# Fitting a minibinder to the helices of a Thalassospira Hpt domain

The site on this Hpt domain-containing protein from Thalassospira is a mostly helical surface where oily and charged groups lie side by side. A binder has to cover hydrophobic and aromatic side chains while accommodating the lysines, arginines and polar residues around them. The structures and outcomes described here come from a model, so they are predictions that no experiment has checked.

Target sequence: MNASINMNSFQSKIAALRERYAEQTSEKIDFIVSTWSRYCETPNRDDFEVLLMEVHRISGTAKTYGFPRLGEMACDLEKLLIDEGVANPSAKALSIIDQLKDYSADEDEGFEA

Starting binder, 80 residues: SKEFRKLFREVVLGYAAFLLERGVSEDKVDKMAHRIKDAYERKEEKKILKKILKKAEKYDSESAKEVIAAVEEALEMLDN

Folding the sequences together gives this model.
């Protein structure tokens, strides 16, 4: 009993961090989508850098926190933004944005088998 | 290696929890997690695990002990 309580403490801290990250993803995705919309309407360096910064942060953390689908989408979007630069929002990037709009953290598998 | 990937991610998350308890900002914790993921992708798992161990060993808290135990298990898997 006491030994399993100690192991439960570690796993509980991990689960709490994952839940915290999951709660933040909806807000981050909303921010990315709205920033993307402004950027596409009037391409500019400020919106591009803000978009890239948030996408980069998710790309670097999501798989580790247990959201591999989100991490993959962010990684792909980040690569497109870097390759294409400020002046050229692309249909490929829009496709990933559309996938992000439908993303649900509850449906992401976390640490997969 | 599937077992190792799972344990390694648990080490990263446990270390993140440890850093948050110490008062490290969420932004810095996320940057640390990103750096550790980059090290994993560069096949520098052993090096980064040893760094985490060295930092956690400075503390006597329950979360530090949990991180140490997880890191030691991960290092043992790498040696096998």
């Amino acid at each position: 009993m006491n030994a399993s309580i100690n192991m439960n403490s570690f796993q509980s801290k991990i689960a709490a961090l994952r839940e915290r990250y999951a709660e933040q993803t909806s807000e981050k995705i909303d921010f990315i989508v709205s920033t993307w919309s402004r950027y596409c309407e009037t391409p500019n360096r400020d919106d591009f850098e803000v978009l890239l910064m948030e996408v980069h942060r998710i790309s670097g953390t999501a798989k580790t926190y247990g959201f591999p689908r989100l991490g993959e989408m962010a990684c792909d979007l980040e690569k497109l933004l870097i390759d294409e630069g400020v002046a050229n929002p692309s249909a490929k990037a829009l496709s990933i944005i559309d996938q992000l709009k439908d993303y649900s953290a509850d449906e992401d598998e976390g640490f997969e088998a | 290696s599937k077992e190792f990937r799972k344990l390694f991610r648990e080490v990263v998350l446990g270390y993140a929890a440890f850093l948050l308890e110490r008062g490290v900002s969420e932004d810095k914790v996320d940057k640390m997690a990103h750096r550790i993921k980059d090290a994993y992708e560069r096949k520098e798992e052993k090096k980064i695990l040893k760094k985490i161990l060295k930092k956690a060993e400075k503390y006597d808290s329950e979360s530090a002990k949990e991180v140490i135990a997880a890191v030691e298990e991960a290092l043992e898997m790498l040696d096998n």

At the start, the binder's first helix lay against target Ile14, Thr64, Tyr65 and Phe111. Its second helix met target Arg20, His56 and Arg57, and its fourth reached target Ser9, Phe10 and Lys13. Every change below was made in the binder, and each mutant was compared with the working design, the best one up to that point.

## 1. Glu21Lys

Glu21Lys left computed binding about the same. In the first helix, binder Glu21 had formed a salt bridge with target Lys13, whereas the lysine found no lasting partner. Reversing the charge cost little, suggesting that this ion pair contributed little. The starting sequence remained the working design.

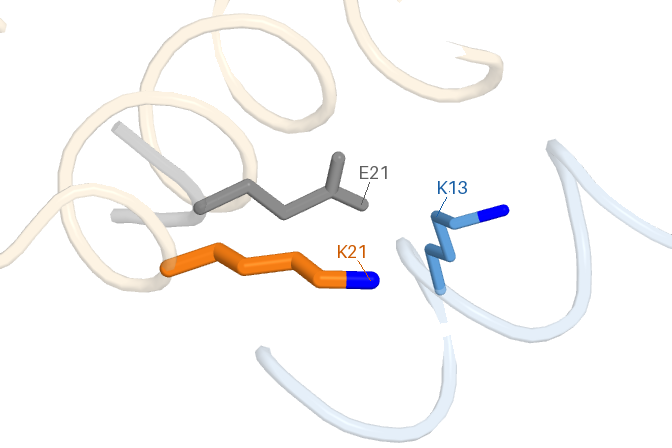
Glu21Lys beside target Lys13, with the old side chain in gray, the new one in orange and target residues in blue. The close-ups each come from a single predicted structure, whose polar contacts are dashed; the discussion ignores those that don't recur across predictions.

## 2. Leu13Phe

With Leu13Phe, computed binding went down sharply. Binder Leu13, in the first helix, had nestled among target Ile14, Arg18, Thr64, Tyr65 and Phe111. With phenylalanine, the model could not place the binder reliably, so there were no new contacts to interpret. A rigid ring may be too bulky for the space that leucine filled. Leucine stayed.

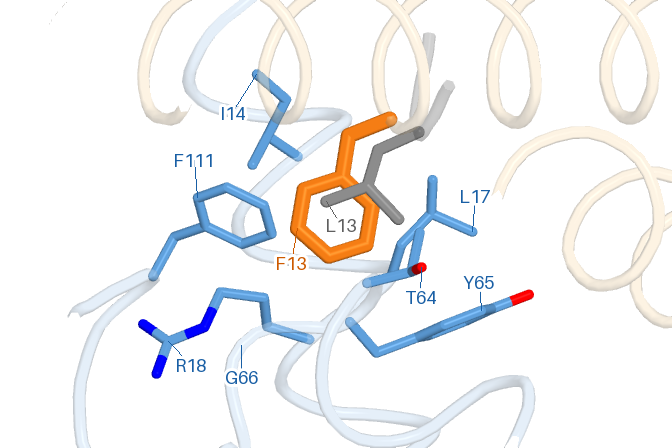
Leu13Phe among target Ile14, Leu17, Arg18, Thr64, Tyr65 and Phe111.

## 3. Glu10Asp, Asp27Glu and Lys46Arg

Together, Glu10Asp, Asp27Glu and Lys46Arg were predicted to strengthen binding. In the first helix, Asp10 preserved the glutamate's contact with target Ile14 and added a hydrogen bond to target Gln11. In the second, Glu27 only grazed target Arg57, with which the aspartate had formed a salt bridge. Position 46, in the third helix, had no consistent target contact either way. The gain could not be assigned to any one change, and all three entered the working design.

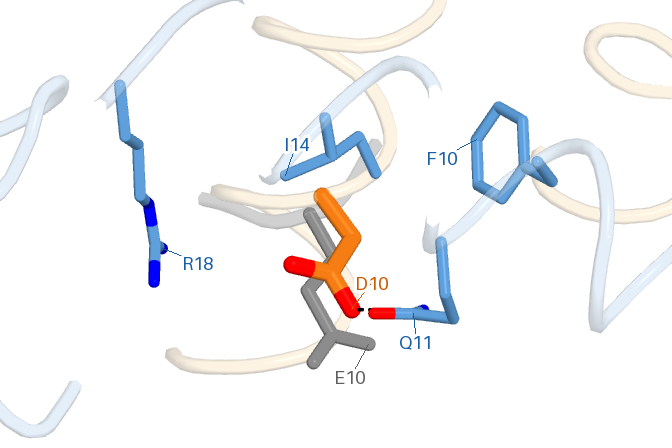
Glu10Asp near target Phe10, Gln11, Ile14 and Arg18.

## 4. Glu26Asp

Computed binding went up with Glu26Asp. In the second helix, the glutamate had rested against target Arg20 and formed a salt bridge with it. Aspartate retained the bridge and added a hydrogen bond to target Gln24, so the shorter side chain may position its carboxylate better between them.

Elsewhere, binder Leu20 met target Arg20, binder Asp30 paired with target Lys28, and binder Ser63 touched target Lys13, which lost its bridge to binder Glu21. Asp26 was carried forward.

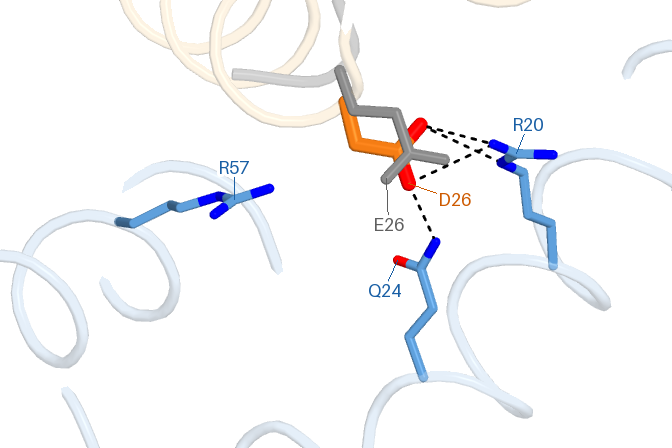
Glu26Asp with target Arg20, Gln24 and Arg57.

## 5. Asp10Asn

Asp10Asn made no clear difference to predicted binding. Asparagine gave up the hydrogen bond to target Gln11 and lay against target Phe10 and Ile14, while binder Arg9 gained a hydrogen bond to the backbone of target Glu112. Neither the negative charge nor the Gln11 bond seemed essential with a replacement of similar size. The working design kept Asp10.

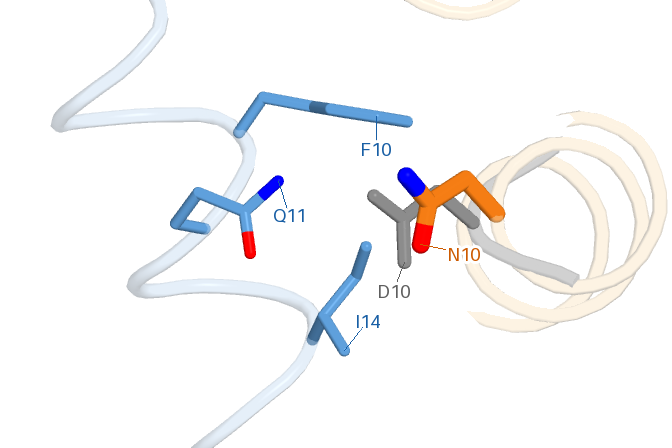
Asp10Asn beside target Phe10, Gln11 and Ile14.

## 6. Asp10Phe

Asp10Phe was predicted to weaken binding greatly. The ring touched target Phe10 and Ile14, with no hydrogen bond to target Gln11. On the second helix, binder Asp30 also lost its salt bridges to target Lys28 and Arg57. Since asparagine had shed the Gln11 bond harmlessly, a likelier cause was that the large ring shifted how the binder sat. The change was dropped.

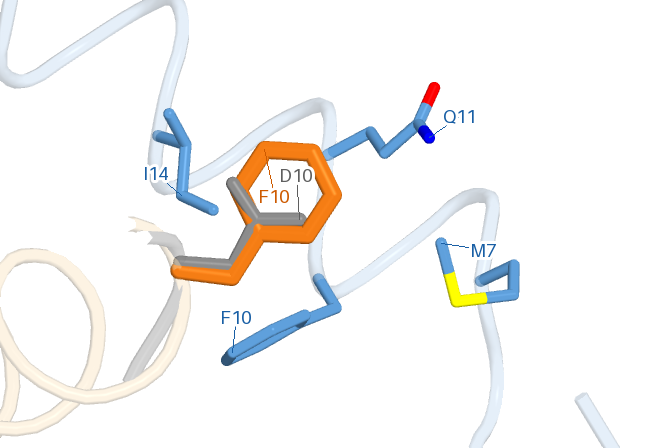
Asp10Phe near target Met7, Phe10, Gln11 and Ile14.

## 7. Arg9Gln

Arg9Gln sent computed binding down. Binder Arg9 had reached from the first helix to Phe111, in a target loop, while the shorter glutamine merely brushed target Lys63 and Thr64. Binder Leu13 gained target Arg18 but also lost Phe111, and binder Ser63 left target Lys13. Arginine's long chain and flat, charged tip suit an aromatic ring and may have helped hold the loop against the binder. Arg9 was retained.

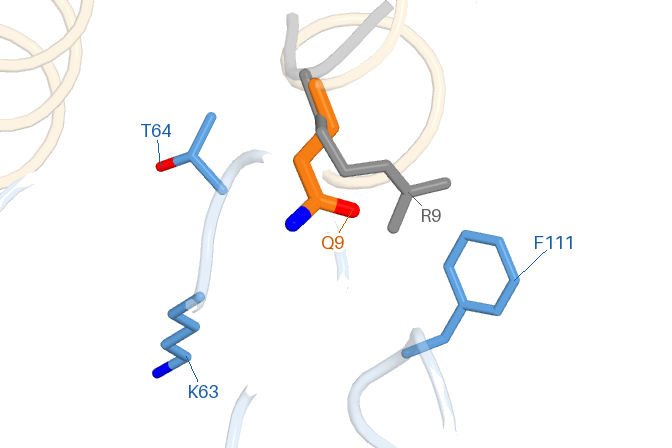
Arg9Gln with target Lys63, Thr64 and Phe111.

## 8. Asp10Lys

For Asp10Lys, computed binding went down. Like asparagine, lysine contacted target Phe10 and Ile14 and lacked the bond to target Gln11, so these contacts did not explain the difference. Alongside the phenylalanine result, it suggested that the position prefers a short side chain, though positive charge may also have hurt. Asp10 remained.

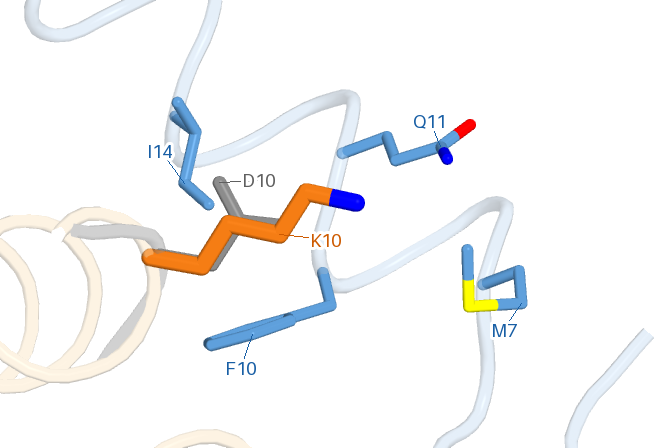
Asp10Lys near target Met7, Phe10, Gln11 and Ile14.

## 9. Leu13Gln, Ala17Gly and Val29Leu

The combination of Leu13Gln, Ala17Gly and Val29Leu was predicted to weaken binding. Gln13 still touched target Ile14, Leu17 and Tyr65 and hydrogen-bonded to target Arg18, but let go of target Thr64 and Phe111. Gly17, like the alanine, only skimmed the target. Leu29, in the second helix, made a backbone hydrogen bond with target Tyr65, which valine had just grazed.

Binder Ala16 and Ala33 gained contacts, while binder Arg9, Asp10 and Val12 lost theirs with target Phe111, Gln11 and Thr64, respectively. A polar amide in an oily patch and a helix-loosening glycine were both plausible causes. None of the changes was kept.

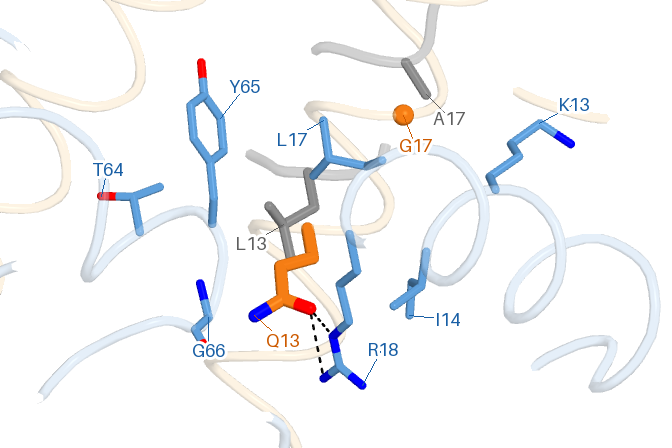
Leu13Gln and Ala17Gly facing target Lys13, Ile14, Leu17, Arg18, Thr64 and Tyr65.

## 10. Val12Thr

Val12Thr was predicted to strengthen binding. Both residues sat on the first helix against target Thr64, so the contacts did not account for the gain. Threonine has nearly valine's shape, with a hydroxyl replacing a methyl, and may suit a polar neighbor better, although no new hydrogen bond appeared. Thr12 joined the working design.

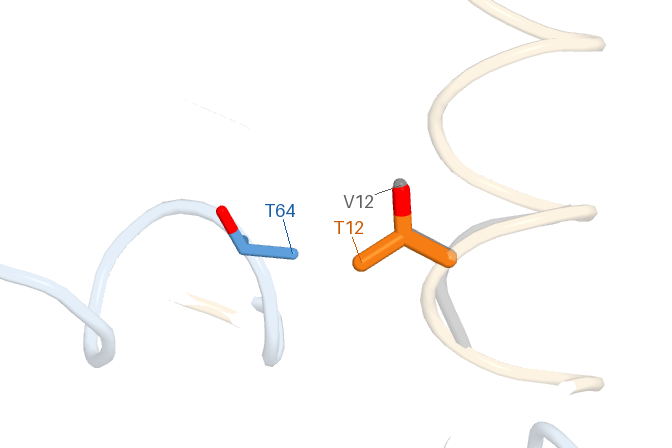
Val12Thr against target Thr64.

## 11. Asp10Asn, Leu20Tyr and Val29Gln

Computed binding went down when Asp10Asn, Leu20Tyr and Val29Gln were combined. Asn10 held on to target Phe10 but lost target Gln11 and Ile14. Tyr20 lay against target Arg20 as leucine had, and Gln29 remained at the fringe of target Tyr65.

Binder Lys6, Arg9 and Ala17 picked up contacts, but binder Leu13 lost target Leu17, binder Ser63 lost target Lys13, and binder Asp30 lost its hydrogen bond to target Tyr65. Asp10Asn alone had been neutral, which cast suspicion on the other changes without separating them. The mutant was set aside.

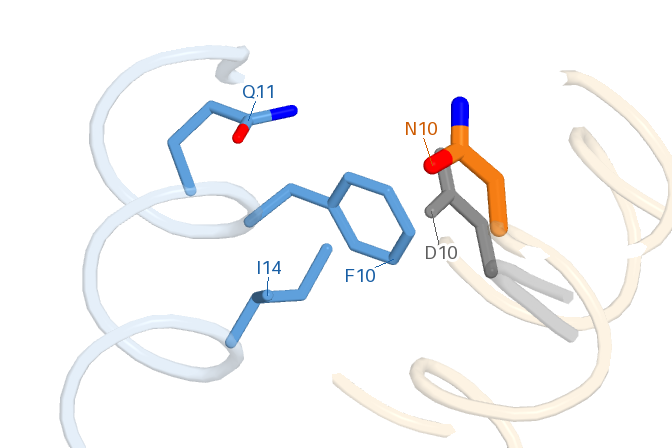
Asp10Asn with target Phe10, Gln11 and Ile14.

## 12. Glu62Asp

With Glu62Asp, computed binding held roughly steady. From the fourth helix, binder Glu62 had made a hydrogen bond to target Ser9 and a salt bridge with target Lys13. Aspartate sustained neither, and binder Ser63 also left that lysine. Binder Glu66 engaged the same target residues, perhaps making these contacts redundant. Glu62 stayed.

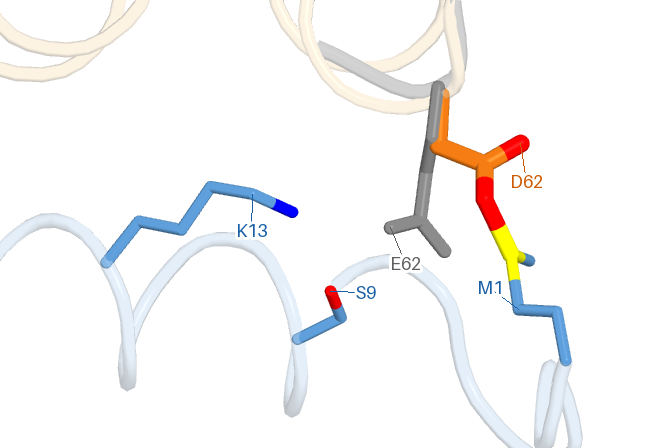
Glu62Asp near target Met1, Ser9 and Lys13.

## 13. Glu62Lys

Predicted binding was about the same with Glu62Lys. The lysine made only glancing contact with target Asn6, Ser9 and Lys13, in place of the hydrogen bond and salt bridge, and binder Ser63 again lost target Lys13. That even the opposite charge was tolerated suggested a peripheral position. The working design was unchanged.

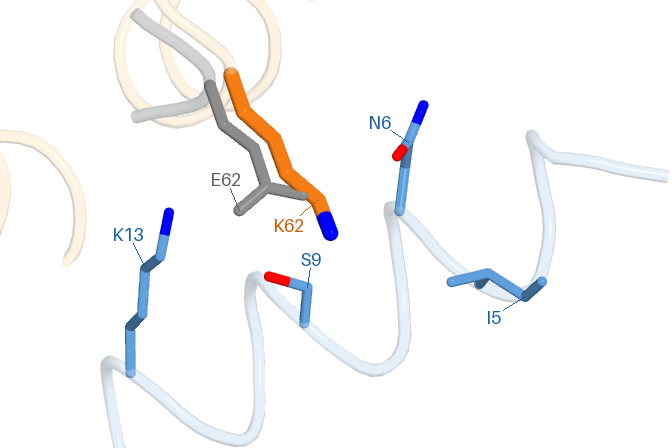
Glu62Lys near target Ile5, Asn6, Ser9 and Lys13.

## 14. Leu13Ala, Glu27Asp and Lys37Ala

Leu13Ala, Glu27Asp and Lys37Ala together were predicted to weaken binding. Ala13 reached only target Ile14, abandoning target Leu17, Thr64, Tyr65 and Phe111. In the second helix, Asp27 and Ala37 loosened the contacts their predecessors had made with target Arg57 and Gly60, respectively.

New contacts included a salt bridge from binder Asp10 to target Arg18, but binder Arg9, Asp26 and Asp30 lost target Phe111, Gln24 and Lys28, respectively. Underfilling the hydrophobic patch was a plausible cause, though it was not tested alone. All three changes were discarded.

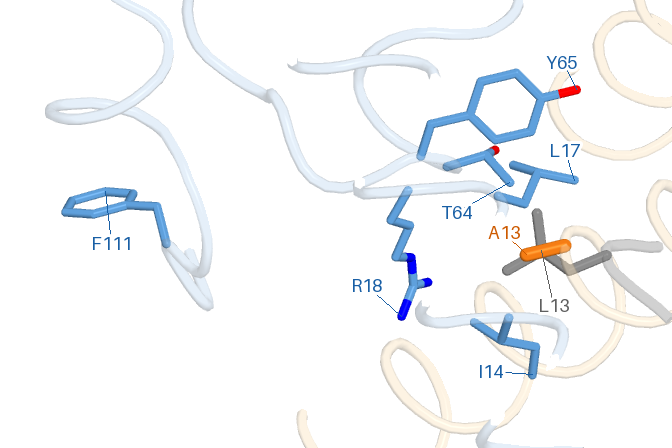
Leu13Ala among target Ile14, Leu17, Arg18, Thr64, Tyr65 and Phe111.

## 15. Asp10Asn

Tried alone with Thr12 now present, Asp10Asn left computed binding essentially level. Asparagine kept target Phe10 and Ile14 and lost the Gln11 hydrogen bond. Binder Arg5 and Arg9 gained hydrogen bonds to the backbone of target Ala113 and Glu112, respectively, with no net benefit. Size again seemed to matter more than the negative charge, and Asp10 was kept.

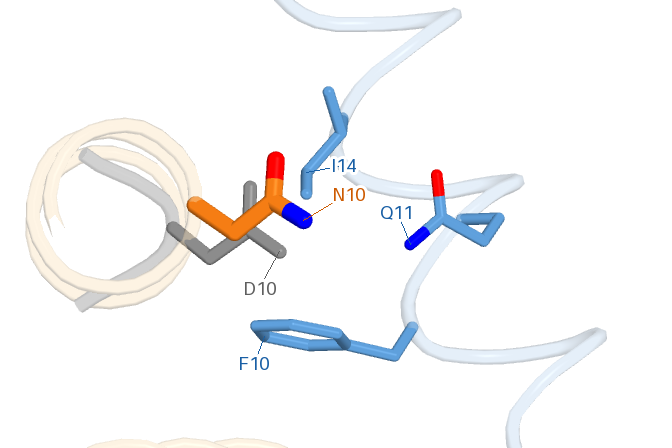
Asp10Asn alongside target Phe10, Gln11 and Ile14.

## 16. Tyr15Phe

Tyr15Phe had little effect on predicted binding. Neither ring at this first-helix position made lasting contact with the target, so removing the hydroxyl probably took nothing from the interface. Tyr15 remained.

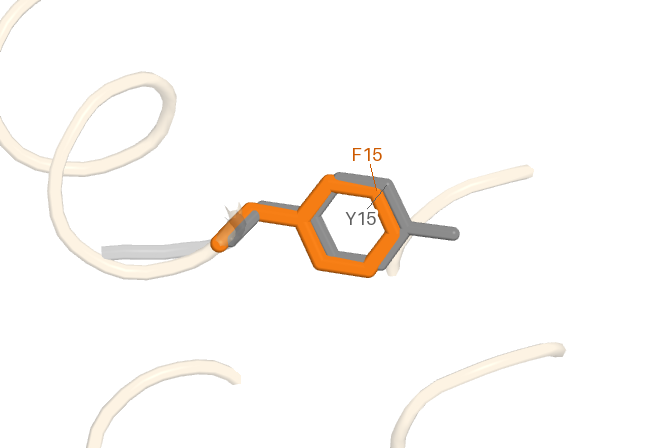
Tyr15Phe, with no target residue close enough to be drawn.

## What this target wants from a binder

The best design was mutant 10, carrying Glu10Asp, Val12Thr, Glu26Asp, Asp27Glu and Lys46Arg. Its computed binding was far above that of the start, and its interface was modelled with confidence.

Final binder: SKEFRKLFRDVTLGYAAFLLERGVSDEKVDKMAHRIKDAYERKEERKILKKILKKAEKYDSESAKEVIAAVEEALEMLDN

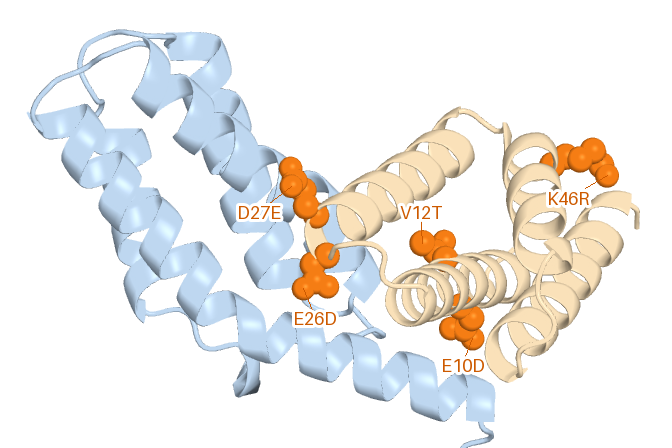
The final complex, with the target in pale blue, the binder in pale orange and side chains that differ from the start as orange spheres.

On the first helix, the predictions favored leucine at binder position 13, filling the patch formed by target Ile14, Leu17, Thr64, Tyr65 and Phe111. Around it, they favored arginine at 9 against target Phe111, a short aspartate or asparagine at 10, and threonine at 12 beside target Thr64.

On the second helix, they favored aspartate at 26, between target Arg20 and Gln24. Binder Asp30 linked target Lys28, Arg57 and Tyr65, though it was never varied. Neither were binder His34, against target His56 and Gly60, or binder Glu66 and Ala70, against target Phe10. Binder positions 21 and 62 tolerated charge reversal.

The predictions argued against an aromatic ring at binder position 10 or 13, lysine at 10 and glutamine at 9. Less directly, they discouraged a small or polar residue at 13.